The target is 4-oxalocrotonate tautomerase.

Target sequence: MPLVHVSLRAGKPEAYRQAIFDSLYRAMHETFEVPEDDQFMTATEHDAANFRYGASYLGVARSDDLVFIQITANNTRTVKQKKLLFRRIAELLSESAGIRPEDVFVSLVEVAKENWSLGNGLAQYA

Starting nanobody binder, numbered sequentially along the chain: QVQLVESGGGLVQVGGSLRLSCVVSGSIDDLILMGWYRQAPGKRREMVADINKSGNTYYAGSVKGRFTISRDNAKKTSYLQMNNVKPEDTGVYYCRLFDLPDYWGQGTQVTVSS

The two are predicted to dock like this:
């Protein structure tokens, strides 16, 4: 069960954001075993005044095409699954949307299964 | 050492069927994602299908509905069932184990004749 938030600079067409969502789903499907119906994603576009990044932090040369991706997921995945997820996200975004790997920034937030309520005020995984 | 060995390639008539197998041998902790790729002469290697350890699949549009990927986790084997083959399916088929780094098989030739 992942919840995804994507933050990027405004100015890209809707198809670009849809390609990002599709690539994120595919990467999570492959590495985190996320089923097709389990897609929960939002995107927020920012103007230049409200978008800041480290242009070269840790030797990674970033551009204004930087995409911030926050994934909240169950704490049930291995380090190997996480490393494969990060690699596959970058690969698929490059293929589908032309996003340079240097412009793919992923934060994975892990939560226990009982910390989800997917509707009706119920904890479906607890 | 981890090795991937493909088998089942060969000559097949248009509209026919062929089943490819890929056996993973050696010491490996987790077979998270296995896939099949193909390369026609003068073209880039392209994805055909992949399957994760829960059996979730993804297919290239050109093979969806005709090819089926499956796996046997106990045998460390993936299968590619190719049905209703077309001339454009001709190429060398490679199995891939997604790991860090990836493992690739040596490839098996599939030739579709009219």
């Amino acid at each position: 069960m992942p919840l995804v938030h994507v933050s990027l600079r405004a100015g890209k067409p809707e198809a670009y954001r849809q390609a990002i969502f599709d690539s994120l789903y595919r990467a999570m499907h492959e590495t985190f075993e996320v089923p097709e119906d389990d897609q929960f994603m939002t995107a927020t576009e920012h103007d230049a005044a409200n978008f800041r990044y480290g242009a070269s932090y840790l030797g990674v040369a970033r551009s204004d095409d930087l995409v911030f991706i926050q994934i909240t997921a169950n704490n049930t995945r291995t380090v190997k699954q996480k490393k494969l997820l990060f690699r596959r996200i970058a690969e698929l975004l490059s293929e589908s949307a032309g996003i340079r790997p240097e412009d793919v920034f992923v934060s994975l937030v892990e939560v226990a299964k009982e910390n989800w309520s997917l509707g009706n005020g119920l904890a479906q995984y607890a | 050492q981890v090795q991937l060995v493909e088998s089942g390639g060969g000559l097949v008539q248009v509209g026919g069927s062929l089943r490819l197998s890929c056996v993973v041998s050696g010491s490996i902790d987790d077979l998270i994602l296995m896939g099949w790729y193909r390369q026609a002469p003068g073209k880039r290697r392209e994805m055909v299908a992949d399957i994760n350890k829960s059996g979730n699949t993804y297919y290239a549009g050109s093979v969806k509905g005709r090819f089926t990927i499956s796996r046997d986790n106990a045998k460390k084997t993936s299968y590619l069932q190719m049905n209703n083959v077309k001339p454009e399916d001709t190429g060398v088929y490679y199995c891939r184990l997604f790991d860090l780094p990836d493992y690739w098989g040596q490839g098996t030739q599939v030739t579709v004749s009219s």

All structures and binding effects described here are computed predictions, not laboratory measurements.

## Design 1: I32L

Problem: Is I32L, in the binder's CDR1 loop, predicted to help or hurt binding?

Solution: It helps, in the model. I32 packs against target K80, Q81 and L84, while L32 keeps only Q81. Elsewhere, binder D50 gains a hydrogen bond to target H29 and S54 a backbone hydrogen bond to target E33, though other backbone bonds disappear. Moving the side chain's branch outward may let the interface settle better. I32L joins the parent sequence, the best design so far, on which each new mutation is made.

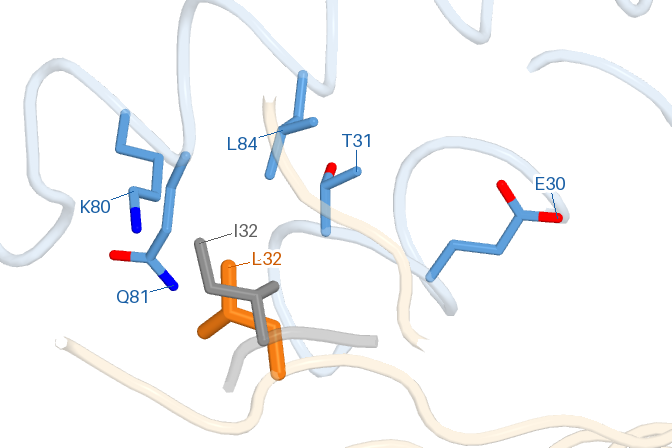
I32L near target K80, Q81 and L84, with the old side chain in gray, the new one in orange and target residues in blue. In every panel, a dashed line is a polar contact in that particular model; a bond that most other predictions lack is treated as absent in the text.

## Design 2: L33F

Problem: Is the computed effect of L33F, in CDR1, on affinity positive, negative or null?

Solution: Strongly negative, by prediction. Leucine and phenylalanine both pack against target E30, so the contacts do not explain the drop. L33 stays.

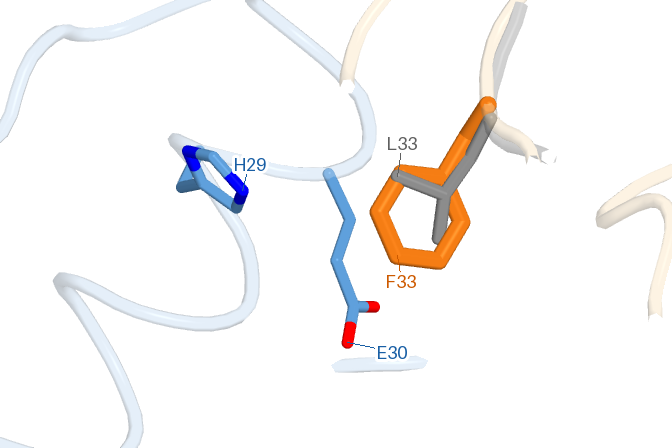
L33F beside target H29 and E30.

## Design 3: D50N

Problem: How would you classify the predicted effect of D50N, in CDR2: enhancing, neutral or detrimental?

Solution: Highly detrimental, in the model. D50 hydrogen-bonds to target H29 but lies near the similarly charged E30. Asparagine removes that repulsion, yet loses the bond and only grazes target R26, E30 and R88. Binder K53 and S54 also stop packing on target E33. The carboxylate seems worth its cost, and D50 is kept.

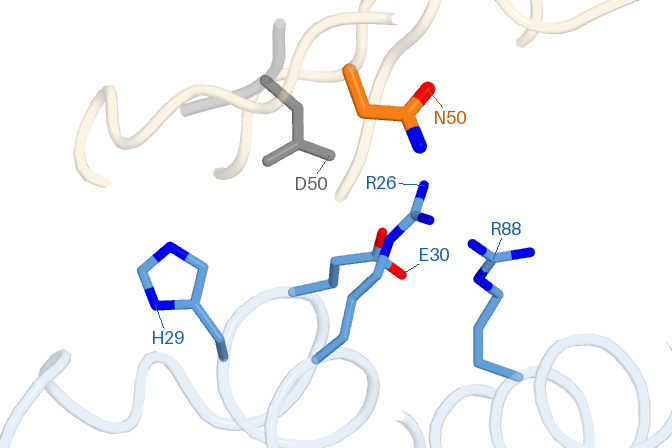
D50N among target R26, H29, E30 and R88.

## Design 4: K53R

Problem: Does K53R, in CDR2, leave predicted binding intact?

Solution: Yes, and it is expected to improve it. K53 only packs against E33, in a target loop. R53 keeps that packing and adds a salt bridge, probably because its longer, broader side chain reaches the carboxylate more easily. Binder L32 also picks up target T31, while D99 loses a backbone hydrogen bond to target R87. K53R enters the parent sequence.

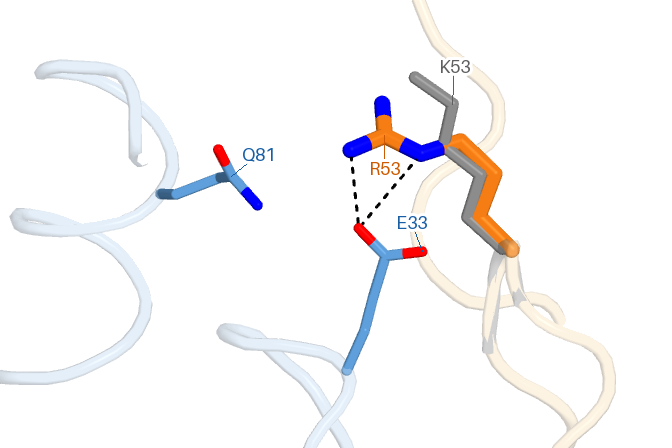
K53R with target E33 and Q81.

## Design 5: L32H

Problem: Would L32H, in CDR1, loosen the binder's modelled grip on the target?

Solution: Yes, predicted binding is much weaker. L32 packs on target T31 and Q81, but histidine retains only Q81, and binder R53 loses its packing on target E33. A flat, polar ring seems a poor substitute for leucine's nonpolar fork. The parent sequence is unchanged.

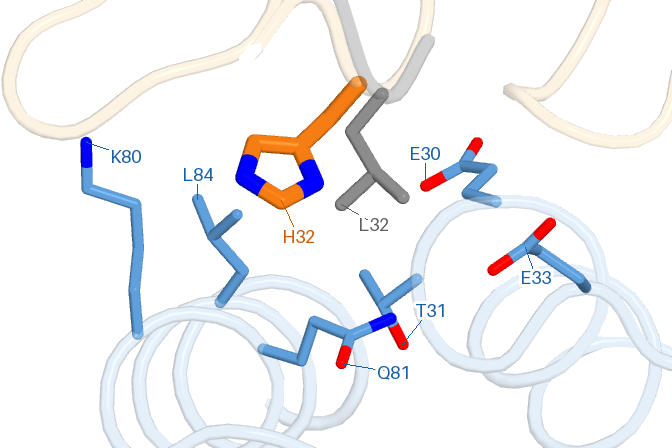
L32H near target T31, E33 and Q81.

## Design 6: L32T

Problem: Would the L32T variant be expected to outcompete the parent sequence for the target?

Solution: No, it would plausibly lose by a wide margin. Where leucine reaches target T31 and Q81, threonine makes no lasting contact, probably because it is too short. Binder D99 regains its backbone bond to target R87 but stops packing on K80. L32 remains.

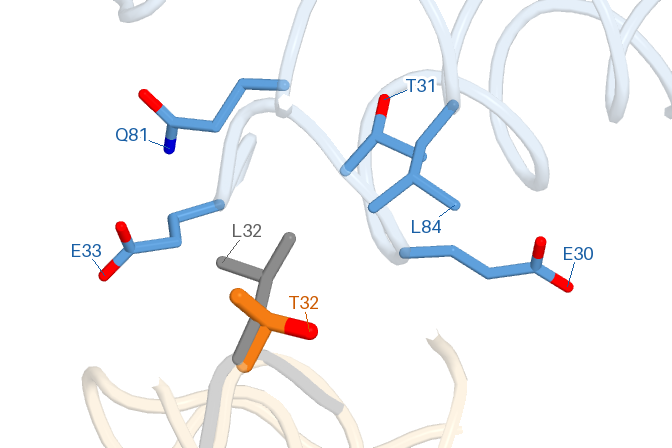
L32T near target T31, Q81 and L84.

## Design 7: L32F

Problem: Does L32F help or hurt computed binding?

Solution: It hurts predicted binding badly. Phenylalanine gives up target T31 and packs on K80, Q81 and L84, much as the original isoleucine did. Binder N56 meanwhile loses target P35. The ring may be nudging the binder out of position, so touching more of the target need not mean fitting it better. Leucine is retained.

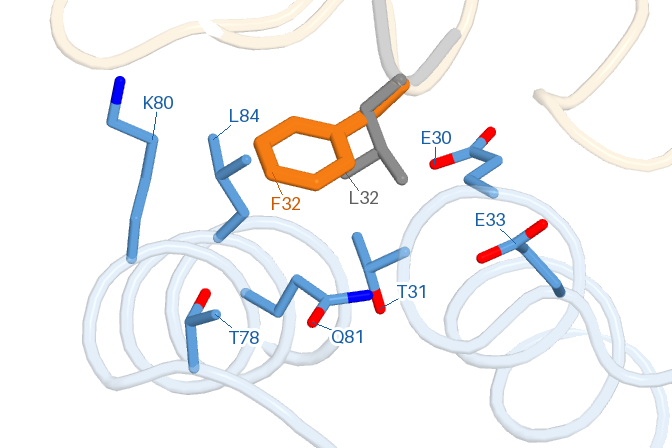
L32F with target T31, K80, Q81 and L84.

## Design 8: Y58E

Problem: Does Y58E, in CDR2, have a positive, negative or null effect on predicted affinity?

Solution: Negative, in the model. Y58 lies against Y25, R26 and H29 on a target helix. Glutamate hydrogen-bonds to Y25 and still packs on Y25 and H29, but loses R26 and sits near the target's negative E36. A salt bridge from binder D50 to target R26 appears, apparently too little to make up for the ring. Y58 stays.

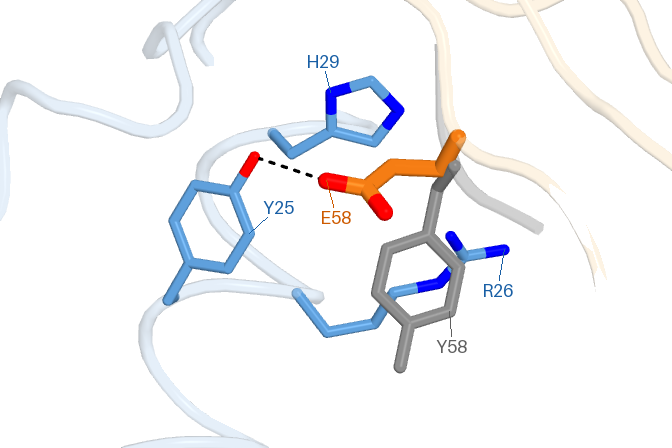
Y58E against target Y25, R26 and H29.

## Design 9: Y58R

Problem: Is Y58R modelled as enhancing, neutral or detrimental for affinity?

Solution: The prediction is sharply detrimental. Arginine packs on target Y25, R26 and H29 just as tyrosine does, but brings a positive charge close to R26. With both charges faring poorly, this patch seems to prefer a neutral ring. The parent sequence keeps tyrosine.

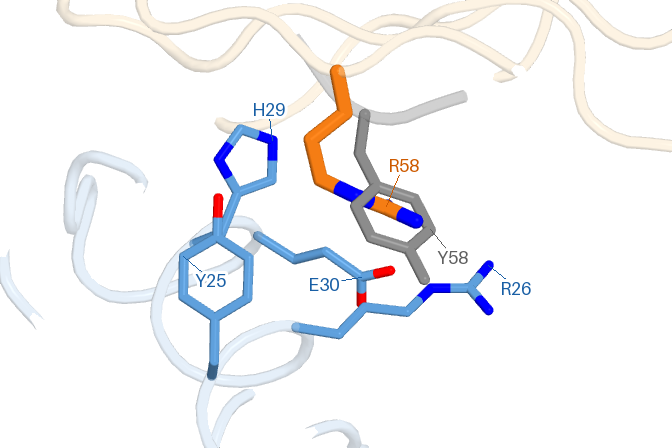
Y58R against target Y25, R26, H29 and E30.

## Design 10: L100D

Problem: Does predicted binding survive L100D, in CDR3?

Solution: No, it is expected to be severely impaired. L100 packs against K83 and L84 on a target helix. Aspartate trades this for a salt bridge to K83, and binder D50 loses its bond to target H29. Charged groups give up favorable contact with water on binding, so the ion pair probably cannot repay the lost nonpolar packing. L100 is kept.

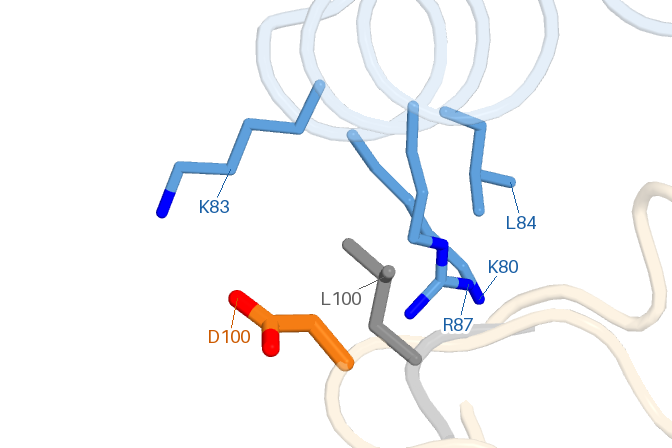
L100D beside target K80, K83, L84 and R87.

## Design 11: R96K

Problem: Would R96K, in CDR3, weaken the binder's predicted hold?

Solution: No, computed binding holds about steady. R96 sits near the positive target residues R87 and R88. Lysine is close only to R87, but carries the same charge, which may be why little changes. The mutation is not adopted.

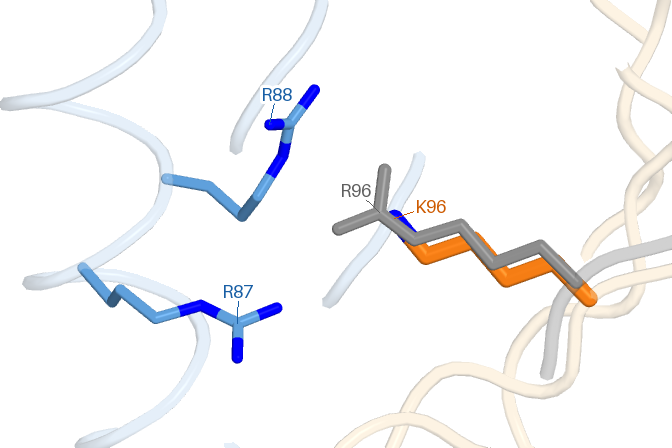
R96K near target R87 and R88.

## Design 12: F98L

Problem: Would the F98L variant, changed in CDR3, beat the parent sequence in predicted binding?

Solution: Yes, plausibly it would. F98 packs on target E30 and R88, and leucine keeps both while adding L84. Binder M47, in the framework, now packs on target R26, N52 gains a hydrogen bond to target H29, and D99 recovers its backbone bond to target R87 while losing packing on K80. The smaller side chain may let the surfaces fit more closely. F98L is carried forward.

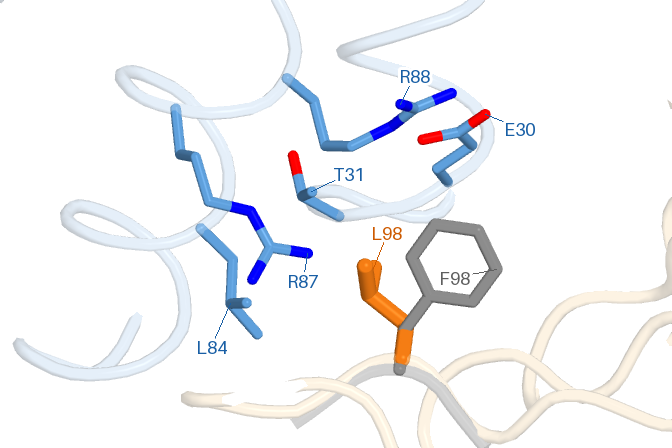
F98L among target E30, L84, R87 and R88.

## Design 13: L32N

Problem: In the updated parent sequence, is L32N expected to help or hurt binding?

Solution: It hurts, by prediction. L32 now packs on target T31, whereas asparagine merely brushes K80 and L84, and binder M47 loses target R26. Asparagine resembles leucine in shape but is polar, suggesting that nonpolar character matters too. L32 stays.

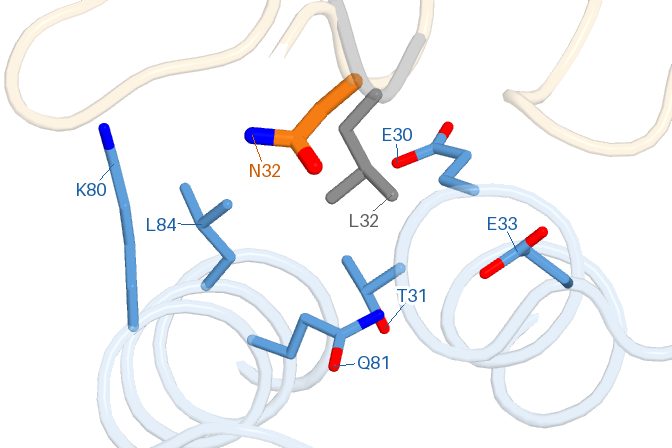
L32N near target T31, K80 and L84.

## Design 14: D99E

Problem: Is the modelled effect of D99E, in CDR3, positive, negative or null?

Solution: Essentially null, as predicted. Both acids form a salt bridge with target K80 and a backbone hydrogen bond to target R87. The flexible lysine can presumably accommodate the extra carbon. The parent sequence retains D99.

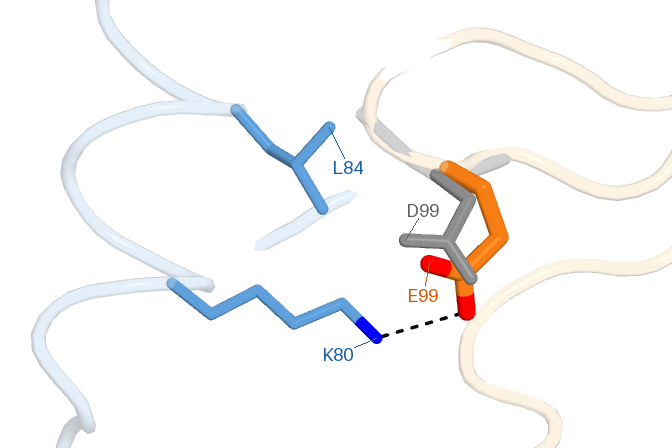
D99E with target K80 and L84.

## Design 15: N56R

Problem: Would you class N56R, in CDR2, as enhancing, neutral or detrimental for predicted affinity?

Solution: Neutral, in the model. Arginine keeps asparagine's packing on target P35 and adds a hydrogen bond to the backbone of target E33. The cost of pinning down a long side chain may cancel that gain. N56 remains.

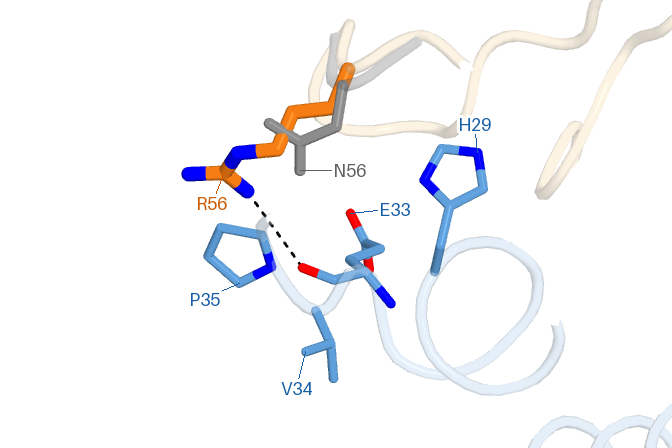
N56R along target E33, V34 and P35.

## Design 16: L33Y

Problem: Does L33Y, in CDR1, leave computed binding intact?

Solution: Yes, predicted binding is essentially untouched. Tyrosine packs on target E30 as leucine does, though binder M47 loses target R26. Given L33F, ring size alone cannot be the issue here. The hydroxyl or the mutations adopted since might matter, but the contacts do not say. L33 is kept.

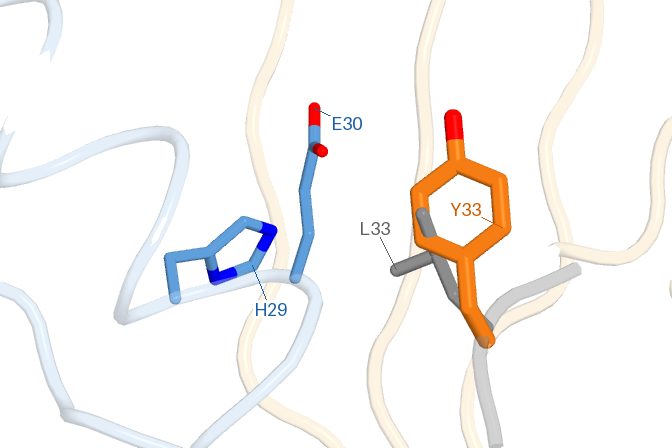
L33Y beside target H29 and E30.

## Design 17: L98D

Problem: Would L98D, in CDR3, hurt the binder's expected grip?

Solution: Yes, it would greatly weaken modelled binding. Leucine's packing on target E30, L84 and R88 disappears, and aspartate places a negative charge near E30. The binder shifts position, losing its contacts from L32 to target T31 and from M47 to target R26. Lost packing and repulsion probably both contribute. L98 stays.

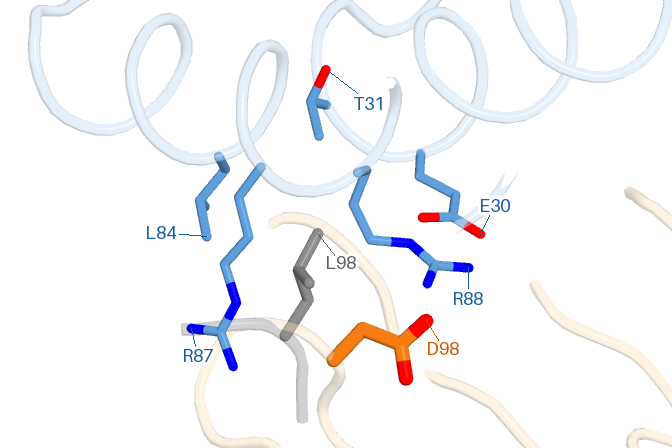
L98D among target E30, L84, R87 and R88.

## Design 18: L32F

Problem: With F98L now in place, would L32F be predicted to outcompete the parent sequence?

Solution: No, plausibly it would lose heavily again. Phenylalanine abandons target T31 for Q81 and L84. A similar result in both backgrounds suggests that the ring itself fits poorly. The mutation is dropped.

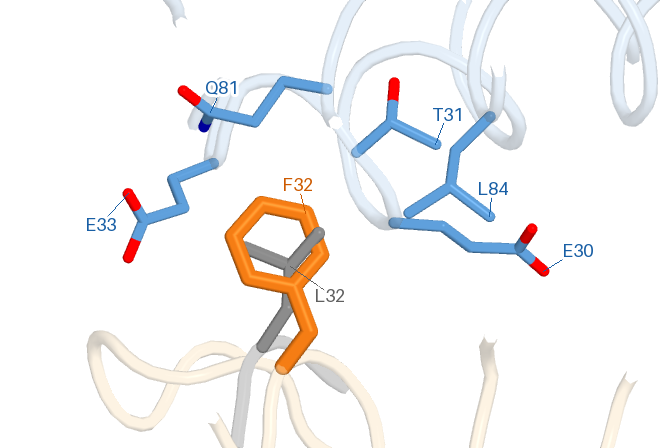
L32F near target T31, Q81 and L84.

## Design 19: D50F

Problem: Does D50F, in CDR2, help or hurt predicted binding?

Solution: It hurts greatly, in the model. No reliable bound arrangement emerges, so the new contacts are unknown. Phenylalanine cannot reproduce aspartate's hydrogen bond to target H29, and its bulk may crowd this polar site. D50 is retained.

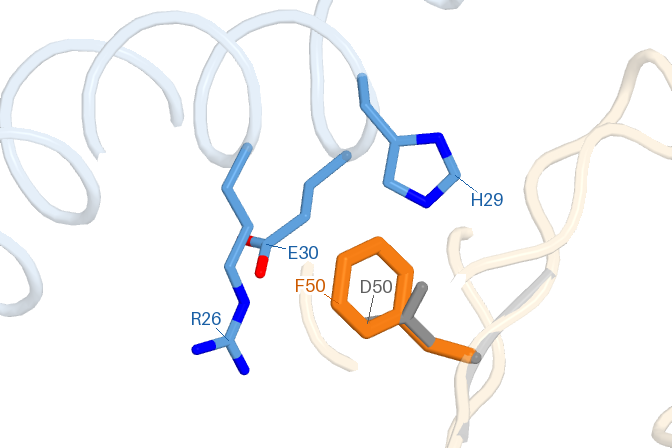
D50F laid onto the parent sequence's bound position, near target R26, H29 and E30.

## The final design

The best design overall combines I32L, K53R and F98L. It is predicted to bind far better than the starting nanobody, and its interface is modelled with confidence.

Final sequence: QVQLVESGGGLVQVGGSLRLSCVVSGSIDDLLLMGWYRQAPGKRREMVADINRSGNTYYAGSVKGRFTISRDNAKKTSYLQMNNVKPEDTGVYYCRLLDLPDYWGQGTQVTVSS

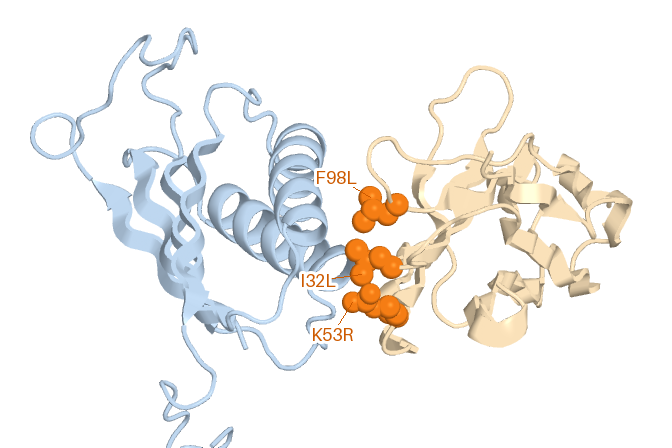
The final complex, with the target in pale blue, the binder in pale orange and the side chains that differ from the start as orange spheres.

## What this target wants

The predictions favor leucine at binder positions 32, 98 and 100. L32 rests on target T31, L98 spans target E30, L84 and R88, and L100 covers target K83 and L84. Position 32 is choosy, with isoleucine, phenylalanine and every polar replacement tried doing worse. At 98, leucine is preferred to phenylalanine, and aspartate is best avoided at both 98 and 100.

In CDR2, the predictions favor aspartate at 50 to bond with target H29, arginine at 53 to pair with target E33, and tyrosine at 58 across target Y25, R26 and H29. They argue against asparagine or phenylalanine at 50 and against either charge at 58. Binder N52 and S54 add hydrogen bonds to target H29 and E33, and D102 pairs with target R87, though none of these is mutated here.

There is more freedom elsewhere. Position 99 accepts either acid opposite target K80, 96 takes arginine or lysine, and 56 takes asparagine or arginine. Position 33 tolerates tyrosine, though phenylalanine fares poorly in an earlier background. Overall, the predictions favor well-fitted nonpolar side chains, with salt bridges that add to packing instead of replacing it.